Design review of a nanobody against a Campylobacter concisus DUF6908 protein

The nanobody covers a surface built mostly from β-strands on the DUF6908 domain-containing protein of Campylobacter concisus, where charged and polar side chains mingle with leucines and aromatic rings. All structures and outcomes here come from computation, not measurement.

Target sequence: MKVLDKEAEAIFRKLLELLGRREHLKIDNSNGVFKPLSIQKLDKNRIALTHYGELNGDLMADPDMEFEIGEDYIKPLTYQNDYMGYFTDNPDAEFANMWLRNIKEQQKL

Starting nanobody sequence: EVQLVESGGGLVQAGESLRLSCAASGSITVAGSAGWYRQPPGKQREGVAAISSYNLAGYAESVKGRFAISKANAKNTVYLQMNSLRPEDTAVYYCKVRKEEIYYWGQGTQVTVSS

A model of the two together, with the target as the first chain:
């Protein structure tokens, strides 16, 4: 069972602070230079982070990852890429760590 | 207004099959991305399958080769064919459909697999 490393978890917890009590938030601190980040609360302890592209008018997850939010951990649960038609319930935690570091840079967190 | 209605659940024996349906209505269509999730007794909801707007499908490891997701855009319905069912497949099954950047869920349909 792999969870986010400490730096990635800290980034995620800042995203949760920004989300607050909302069910969904779209973050774009780069004024469109980088893809906005979509954050959606799916359940009490389940959050989706998504970068969306667009293909022929359809929103395309690239990627969408869902996470379990624990008191002392955050665990990647799924990975989905709509361009590849790919879904797994055994996501790569190292990818999630790197993706969150990229999000921090892109959105000046 | 958005409504998703799952159906097709029930009680079956291990090794049998079921086909779940999720009919979307209102302002939502299944033309985009859709998926199936399940919540086993006493556990958190888990992903089962997803299908893209181009009908490319992916599956959780535990159901690969046994389950098949599909959709019929003309009927605004997404399906889950579940074959070779096992007791550990017992759960409430939910469909998930996306409109814009928001996911919507149905109320769920119970699937119970006895030995």

Numbering runs sequentially along each chain, not by an antibody scheme. At the start, the binder's CDR3 reaches from the target's His24, Lys26 and Gln40 to its Tyr52, Asp64 and Asp82. CDR2 meets the target's Leu55 to Met60 and Asp82 to Phe87, while the framework touches its Arg46, Glu66 and Asp89. Every change is to the binder, and each round builds on the best design so far.

Round 1. Arg98→Lys with Tyr103→Glu is predicted to be strongly unfavorable for binding. In CDR3, Arg98 forms a salt bridge with the target's Asp82, while Tyr103 packs on its Gln40 and Leu42 and hydrogen-bonds to its Asp64. The variant has no reliable docked structure. Glutamate may be repelled by Asp64, and lysine offers fewer hydrogen bonds than arginine, but their effects cannot be separated.

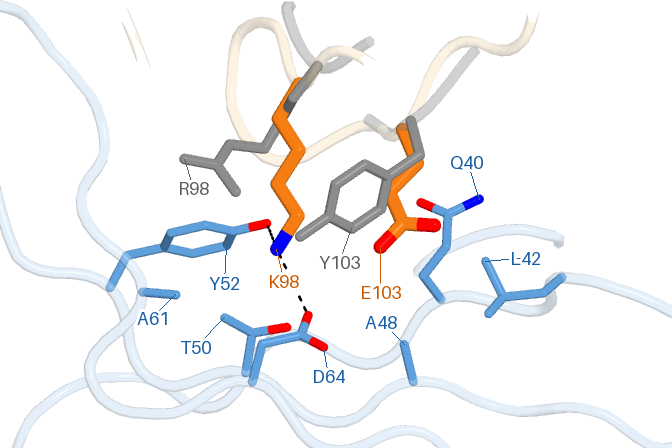
Arg98→Lys and Tyr103→Glu near the target's Gln40, Tyr52 and Asp64, with old side chains gray, new ones orange and target residues blue. The close-ups each come from a single predicted structure, whose polar contacts are dashed; the discussion ignores those that don't recur across predictions.

Round 2. The variant with Glu101→Lys and Tyr103→Arg is predicted to be sharply affinity-lowering. Glu101, in CDR3, pairs with the target's Lys26 and hydrogen-bonds to its Ser38. The new complex is too uncertain to inspect. Lysine plausibly turns that attraction into repulsion, though arginine beside the target's Leu42 could also contribute.

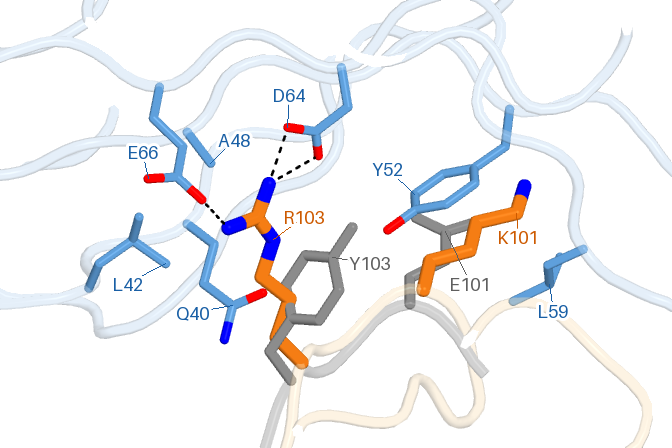
Glu101→Lys and Tyr103→Arg with the target's Gln40, Leu42, Tyr52 and Asp64.

Round 3. As I read the prediction, Ile28→Val with Tyr103→Leu is a large gain for binding. Position 28, in CDR1, makes no lasting contact either way. Leu103 keeps the backbone hydrogen bond to the target's Gln40 and the packing on Leu42, but gives up the bond to Asp64. The binder's Arg98 now packs on Asp64 and hydrogen-bonds to the target's Tyr52 instead of the Leu59 backbone. The smaller leucine may make room for this, although neither change is tested alone. Both are carried forward.

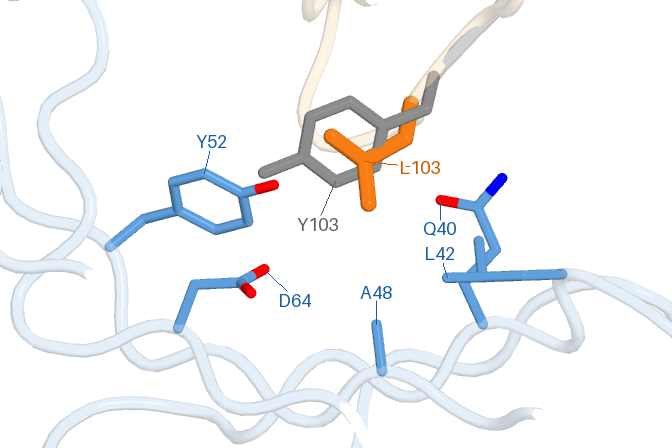
Tyr103→Leu beside the target's Gln40, Leu42 and Asp64.

Round 4. Against the target, the variant with Ala31→Gly and Ser53→Arg performs far worse in the model than the best design so far. Ala31 in CDR1 grazes the target's Asp58, and Ser53 in CDR2 packs on it. No dependable binding arrangement emerges. Arginine may be too long here, or glycine may loosen CDR1.

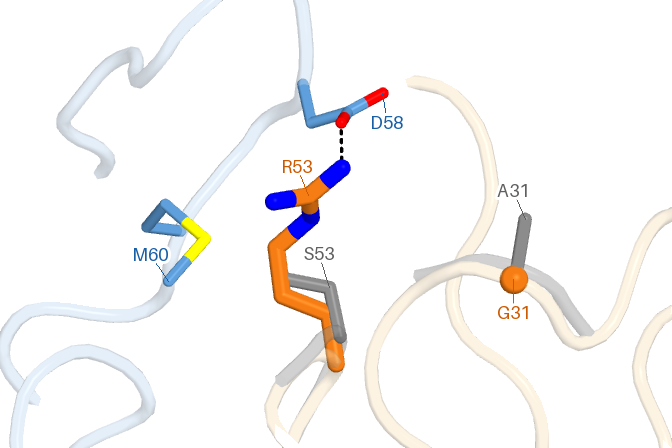
Ala31→Gly and Ser53→Arg near the target's Asp58 and Met60.

Round 5. The variant with Ser52→His and Lys96→Glu is predicted to bind much less avidly than the best design so far. Ser52 in CDR2 rests on the target's Asp82, and Lys96 in CDR3 hydrogen-bonds to its Gln80. The model cannot place this variant confidently. Added bulk at 52 and an acid near the target's Glu66 are both suspects.

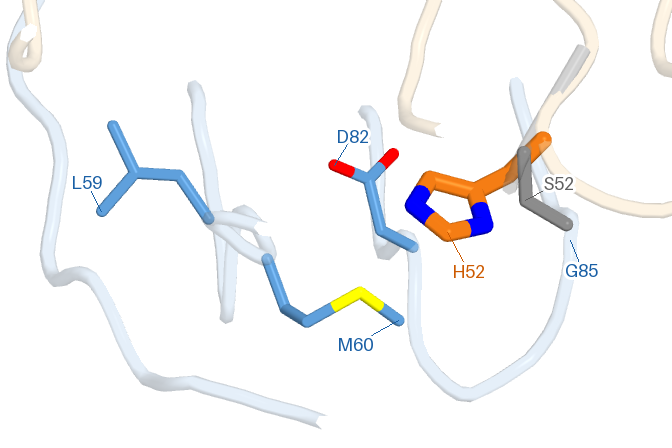
Ser52→His among the target's Met60, Asp82 and Gly85.

Round 6. The model suggests that Gly58→Tyr with Glu101→Trp severely hinders recognition of the target. Gly58 in CDR2 lies at the edge of the target's Gly85 and Phe87, while Glu101 holds the salt bridge to Lys26. Again there is no trustworthy complex. Either ring could crowd the interface, and tryptophan cannot replace the charge.

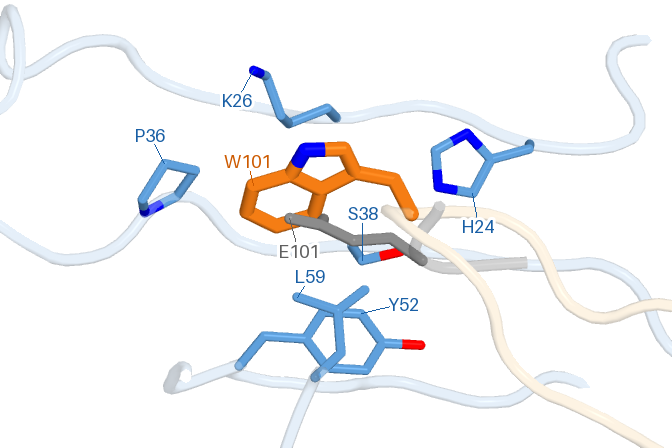
Glu101→Trp with the target's Lys26, Ser38, Tyr52 and Leu59.

Round 7. Lys96→Glu with Glu101→Tyr is computed to be highly unfavorable for binding. Glu96 loses the bond to the target's Gln80 and sits close to the like-charged Glu66. Tyr101 still packs on the target's Lys26, Tyr52 and Leu59 and gains hydrogen bonds to His24 and Glu54, but loses the salt bridge and the Ser38 bond. The new contacts apparently cannot offset the poorer charge matching.

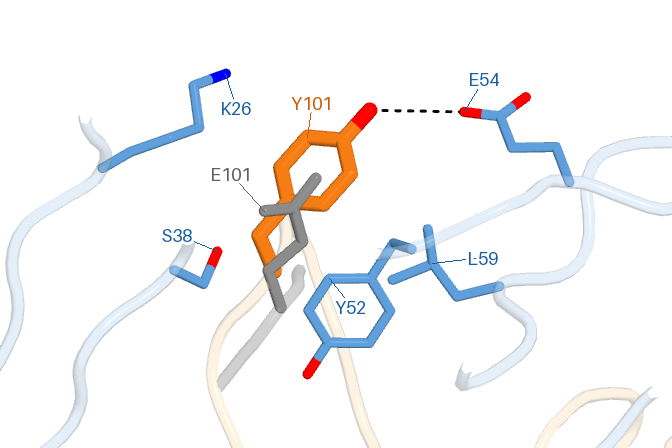
Glu101→Tyr near the target's Lys26, Ser38, Tyr52 and Glu54.

Round 8. Ser53→Arg alone is predicted to be strongly affinity-lowering. Serine packs on the target's Asp58, whereas the arginine variant yields no credible complex. This change is therefore enough to account for round 4. Although arginine complements aspartate in charge, the site probably lacks room for it.

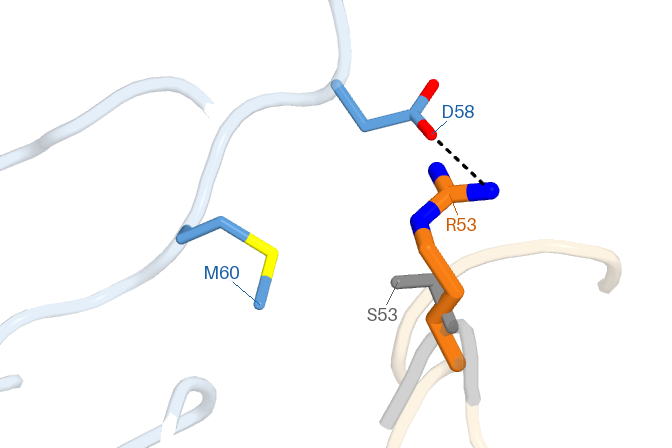
Ser53→Arg beside the target's Asp58 and Met60.

Round 9. To my eye, Ala57→Gly with Ile102→Val is a predicted gain for binding. Position 57 in CDR2 still just brushes the target's Gly85, and position 102 in CDR3 still packs on His24. Elsewhere, the binder's Ser33 gains a hydrogen bond to Gln80, its Ser52 gains one to the Asp82 backbone, and its Tyr54 packs on Tyr83. Smaller residues may let the loops settle, but credit belongs to the pair. Both are kept.

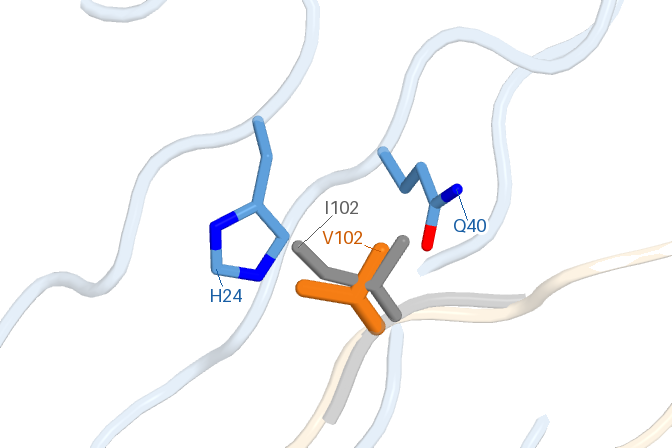
Ile102→Val with the target's His24 and Gln40.

Round 10. The Ser52→His variant is predicted to perform far worse against the target than the best design so far. Histidine packs on the target's Met60 and Asp82 but forfeits serine's hydrogen bond to the Asp82 backbone. The rigid ring seems poorly shaped for this spot, and may have contributed in round 5 too.

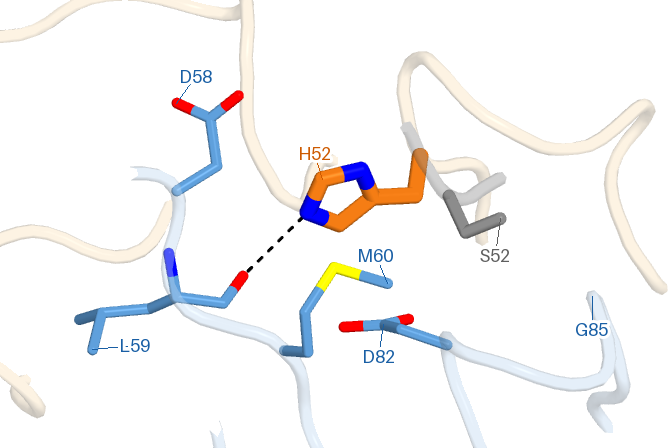
Ser52→His near the target's Asp58, Met60, Asp82 and Gly85.

Round 11. The variant with Gly32→Ser and Gly57→Asn is expected to bind far less avidly than the best design so far. Position 32 in CDR1 stays at the fringe of the target's Asp58 and Leu59, and position 57 at the fringe of Gly85. These contacts do not explain the drop. One or both loops may need glycine's backbone freedom.

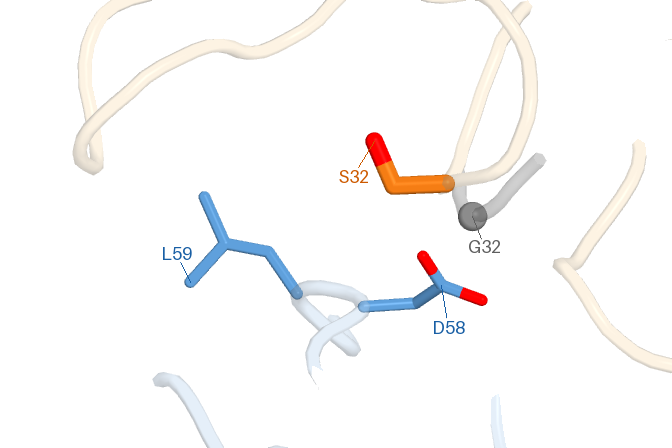
Gly32→Ser beside the target's Asp58 and Leu59.

Round 12. Modelling suggests that Ala50→Phe with Glu100→Pro greatly hinders recognition. Phe50 in CDR2 packs on the target's Gln80 and Phe87, as alanine does, and Pro100 in CDR3 makes firmer contact with Leu59. However, the binder's Ser33, Ser52 and Glu101 lose their hydrogen bonds to Gln80, Asp82 and Ser38, respectively. Bulk or a stiffened loop may push these polar groups out of register.

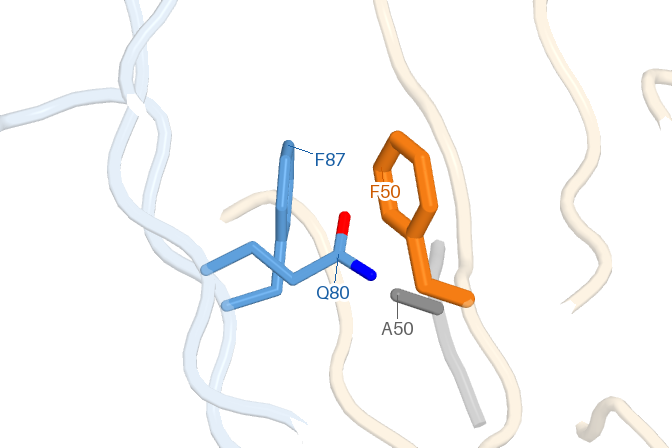
Ala50→Phe against the target's Gln80 and Phe87.

Round 13. Ser52→Asn is predicted to be favorable for binding. Asparagine retains the hydrogen bond to the backbone of the target's Asp82 and extends its packing to Gly85, while the binder's neighboring Ser53 gains a hydrogen bond to Asp58. Unlike histidine, the amide seems to fill the space without sacrificing the backbone bond. The change is carried forward.

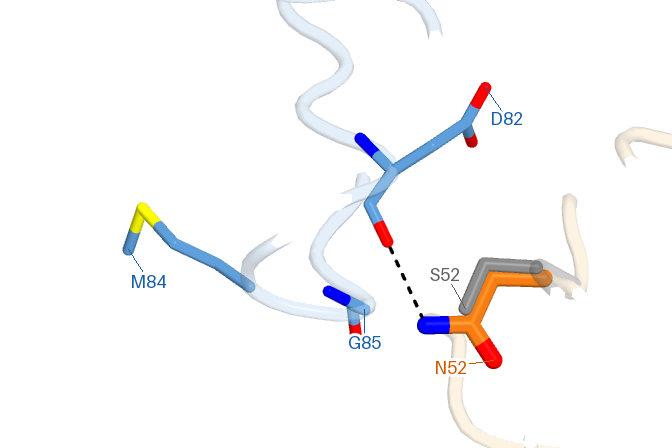
Ser52→Asn with the target's Asp82, Met84 and Gly85.

Round 14. The variant with Ala31→Thr and Glu101→Gly comes out of the calculation as markedly affinity-lowering. Thr31, like alanine, scarcely reaches the target's Asp58. Gly101 makes a backbone hydrogen bond to the target's Tyr52 but loses the Lys26 salt bridge and the bonds to His24 and Ser38. Removing glutamate is the likelier cause, though it is not isolated.

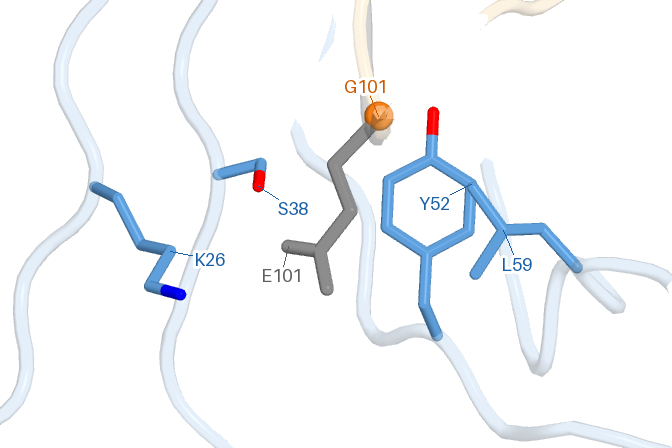
Glu101→Gly near the target's Lys26, Ser38 and Tyr52.

Round 15. The way I see it, Leu56→Val is a non-event for predicted binding. Either side chain packs from CDR2 onto the target's Gly85, so the extra length of leucine appears unnecessary. The binder's Ser53 trades its hydrogen bond to Asp58 for simple packing. Leu56 stays.

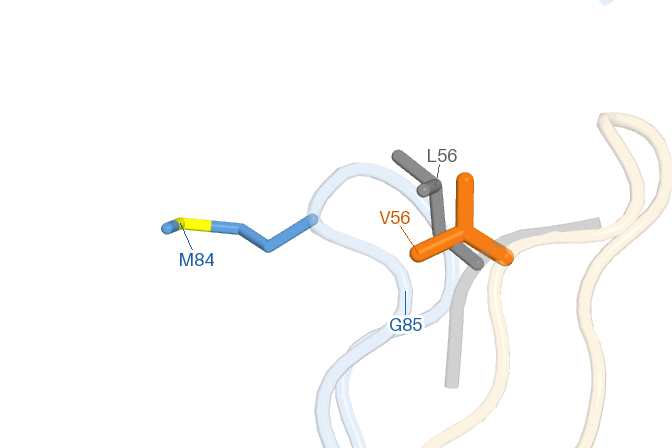
Leu56→Val beside the target's Met84 and Gly85.

Round 16. With Arg98→Gln and Lys99→Asn, the binder's modelled performance falls far below that of the best design so far. Arg98 now forms a salt bridge with the target's Asp64 and both packs on and hydrogen-bonds to its Tyr52, whereas Lys99, next along CDR3, only skims Leu59. The variant's placement is unresolved. Losing arginine's charge and reach is the more plausible explanation.

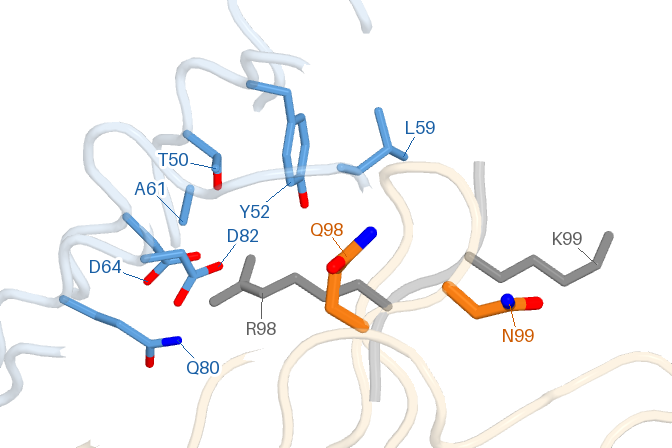
Arg98→Gln and Lys99→Asn near the target's Tyr52, Leu59, Asp64 and Asp82.

Round 17. The Gly32→Lys variant is predicted to bind much less avidly than the best design so far. Lysine makes only glancing contact with the target's Gly57, Asp58 and Leu59, forming no salt bridge, and the binder's Asn52 loses its packing on Gly85. Together with round 11, this suggests that CDR1 needs glycine here for its shape.

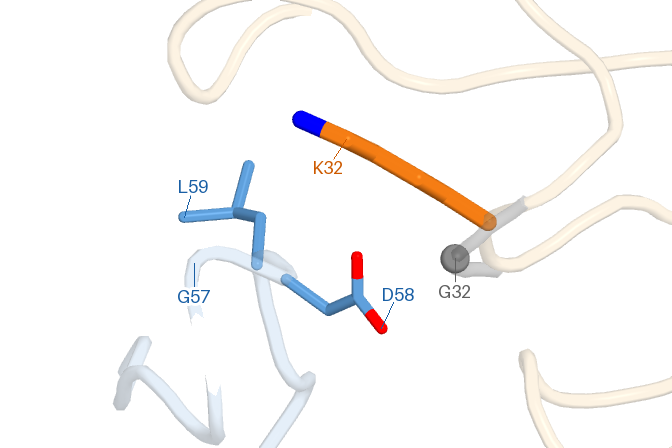
Gly32→Lys near the target's Gly57, Asp58 and Leu59.

The best design overall comes from round 13 and carries Ile28→Val, Ser52→Asn, Ala57→Gly, Ile102→Val and Tyr103→Leu. Its interface is confidently modelled, and its predicted binding is far better than that of the start.

Final nanobody sequence: EVQLVESGGGLVQAGESLRLSCAASGSVTVAGSAGWYRQPPGKQREGVAAINSYNLGGYAESVKGRFAISKANAKNTVYLQMNSLRPEDTAVYYCKVRKEEVLYWGQGTQVTVSS

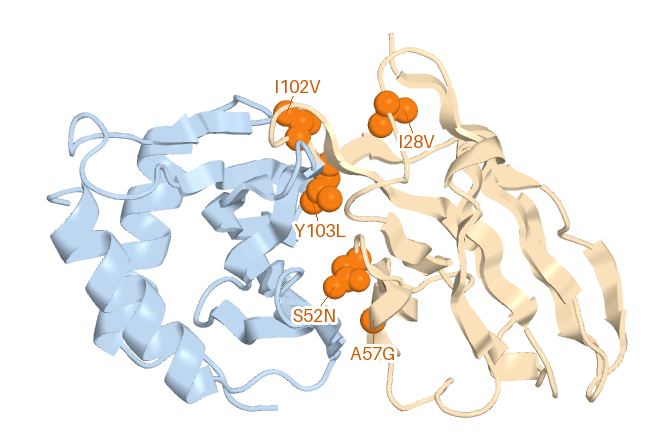
The whole final complex, with the target pale blue, the binder pale orange and side chains that differ from the start as orange spheres.

For this target, the predictions favor matched charges in CDR3: Arg98 against the target's Asp64 and Tyr52, Glu101 against its Lys26 and Ser38, and Lys96 against its Gln80. Every variant replacing one of these fares far worse, although each also carries another change. Modest aliphatic residues appear to suit binder positions 102 and 103, near the target's His24 and Gln40. In the framework, the binder's Tyr37, Arg45 and Trp105 contact the target's Glu66, Arg46 and Leu42, but are never varied.

In CDR1 and CDR2, the predictions favor compact residues: Ser33 bonding to the target's Gln80 and Asp82, Asn52 to its Asp82 backbone, and Ser53 to its Asp58. They also favor glycine at binder positions 32 and 57, with leucine or valine at 56. The clearest changes to avoid are lysine at 32, histidine at 52 and arginine at 53. Paired changes also caution against aromatic rings at 50 and 58, an acid at 96, and either charge at 103.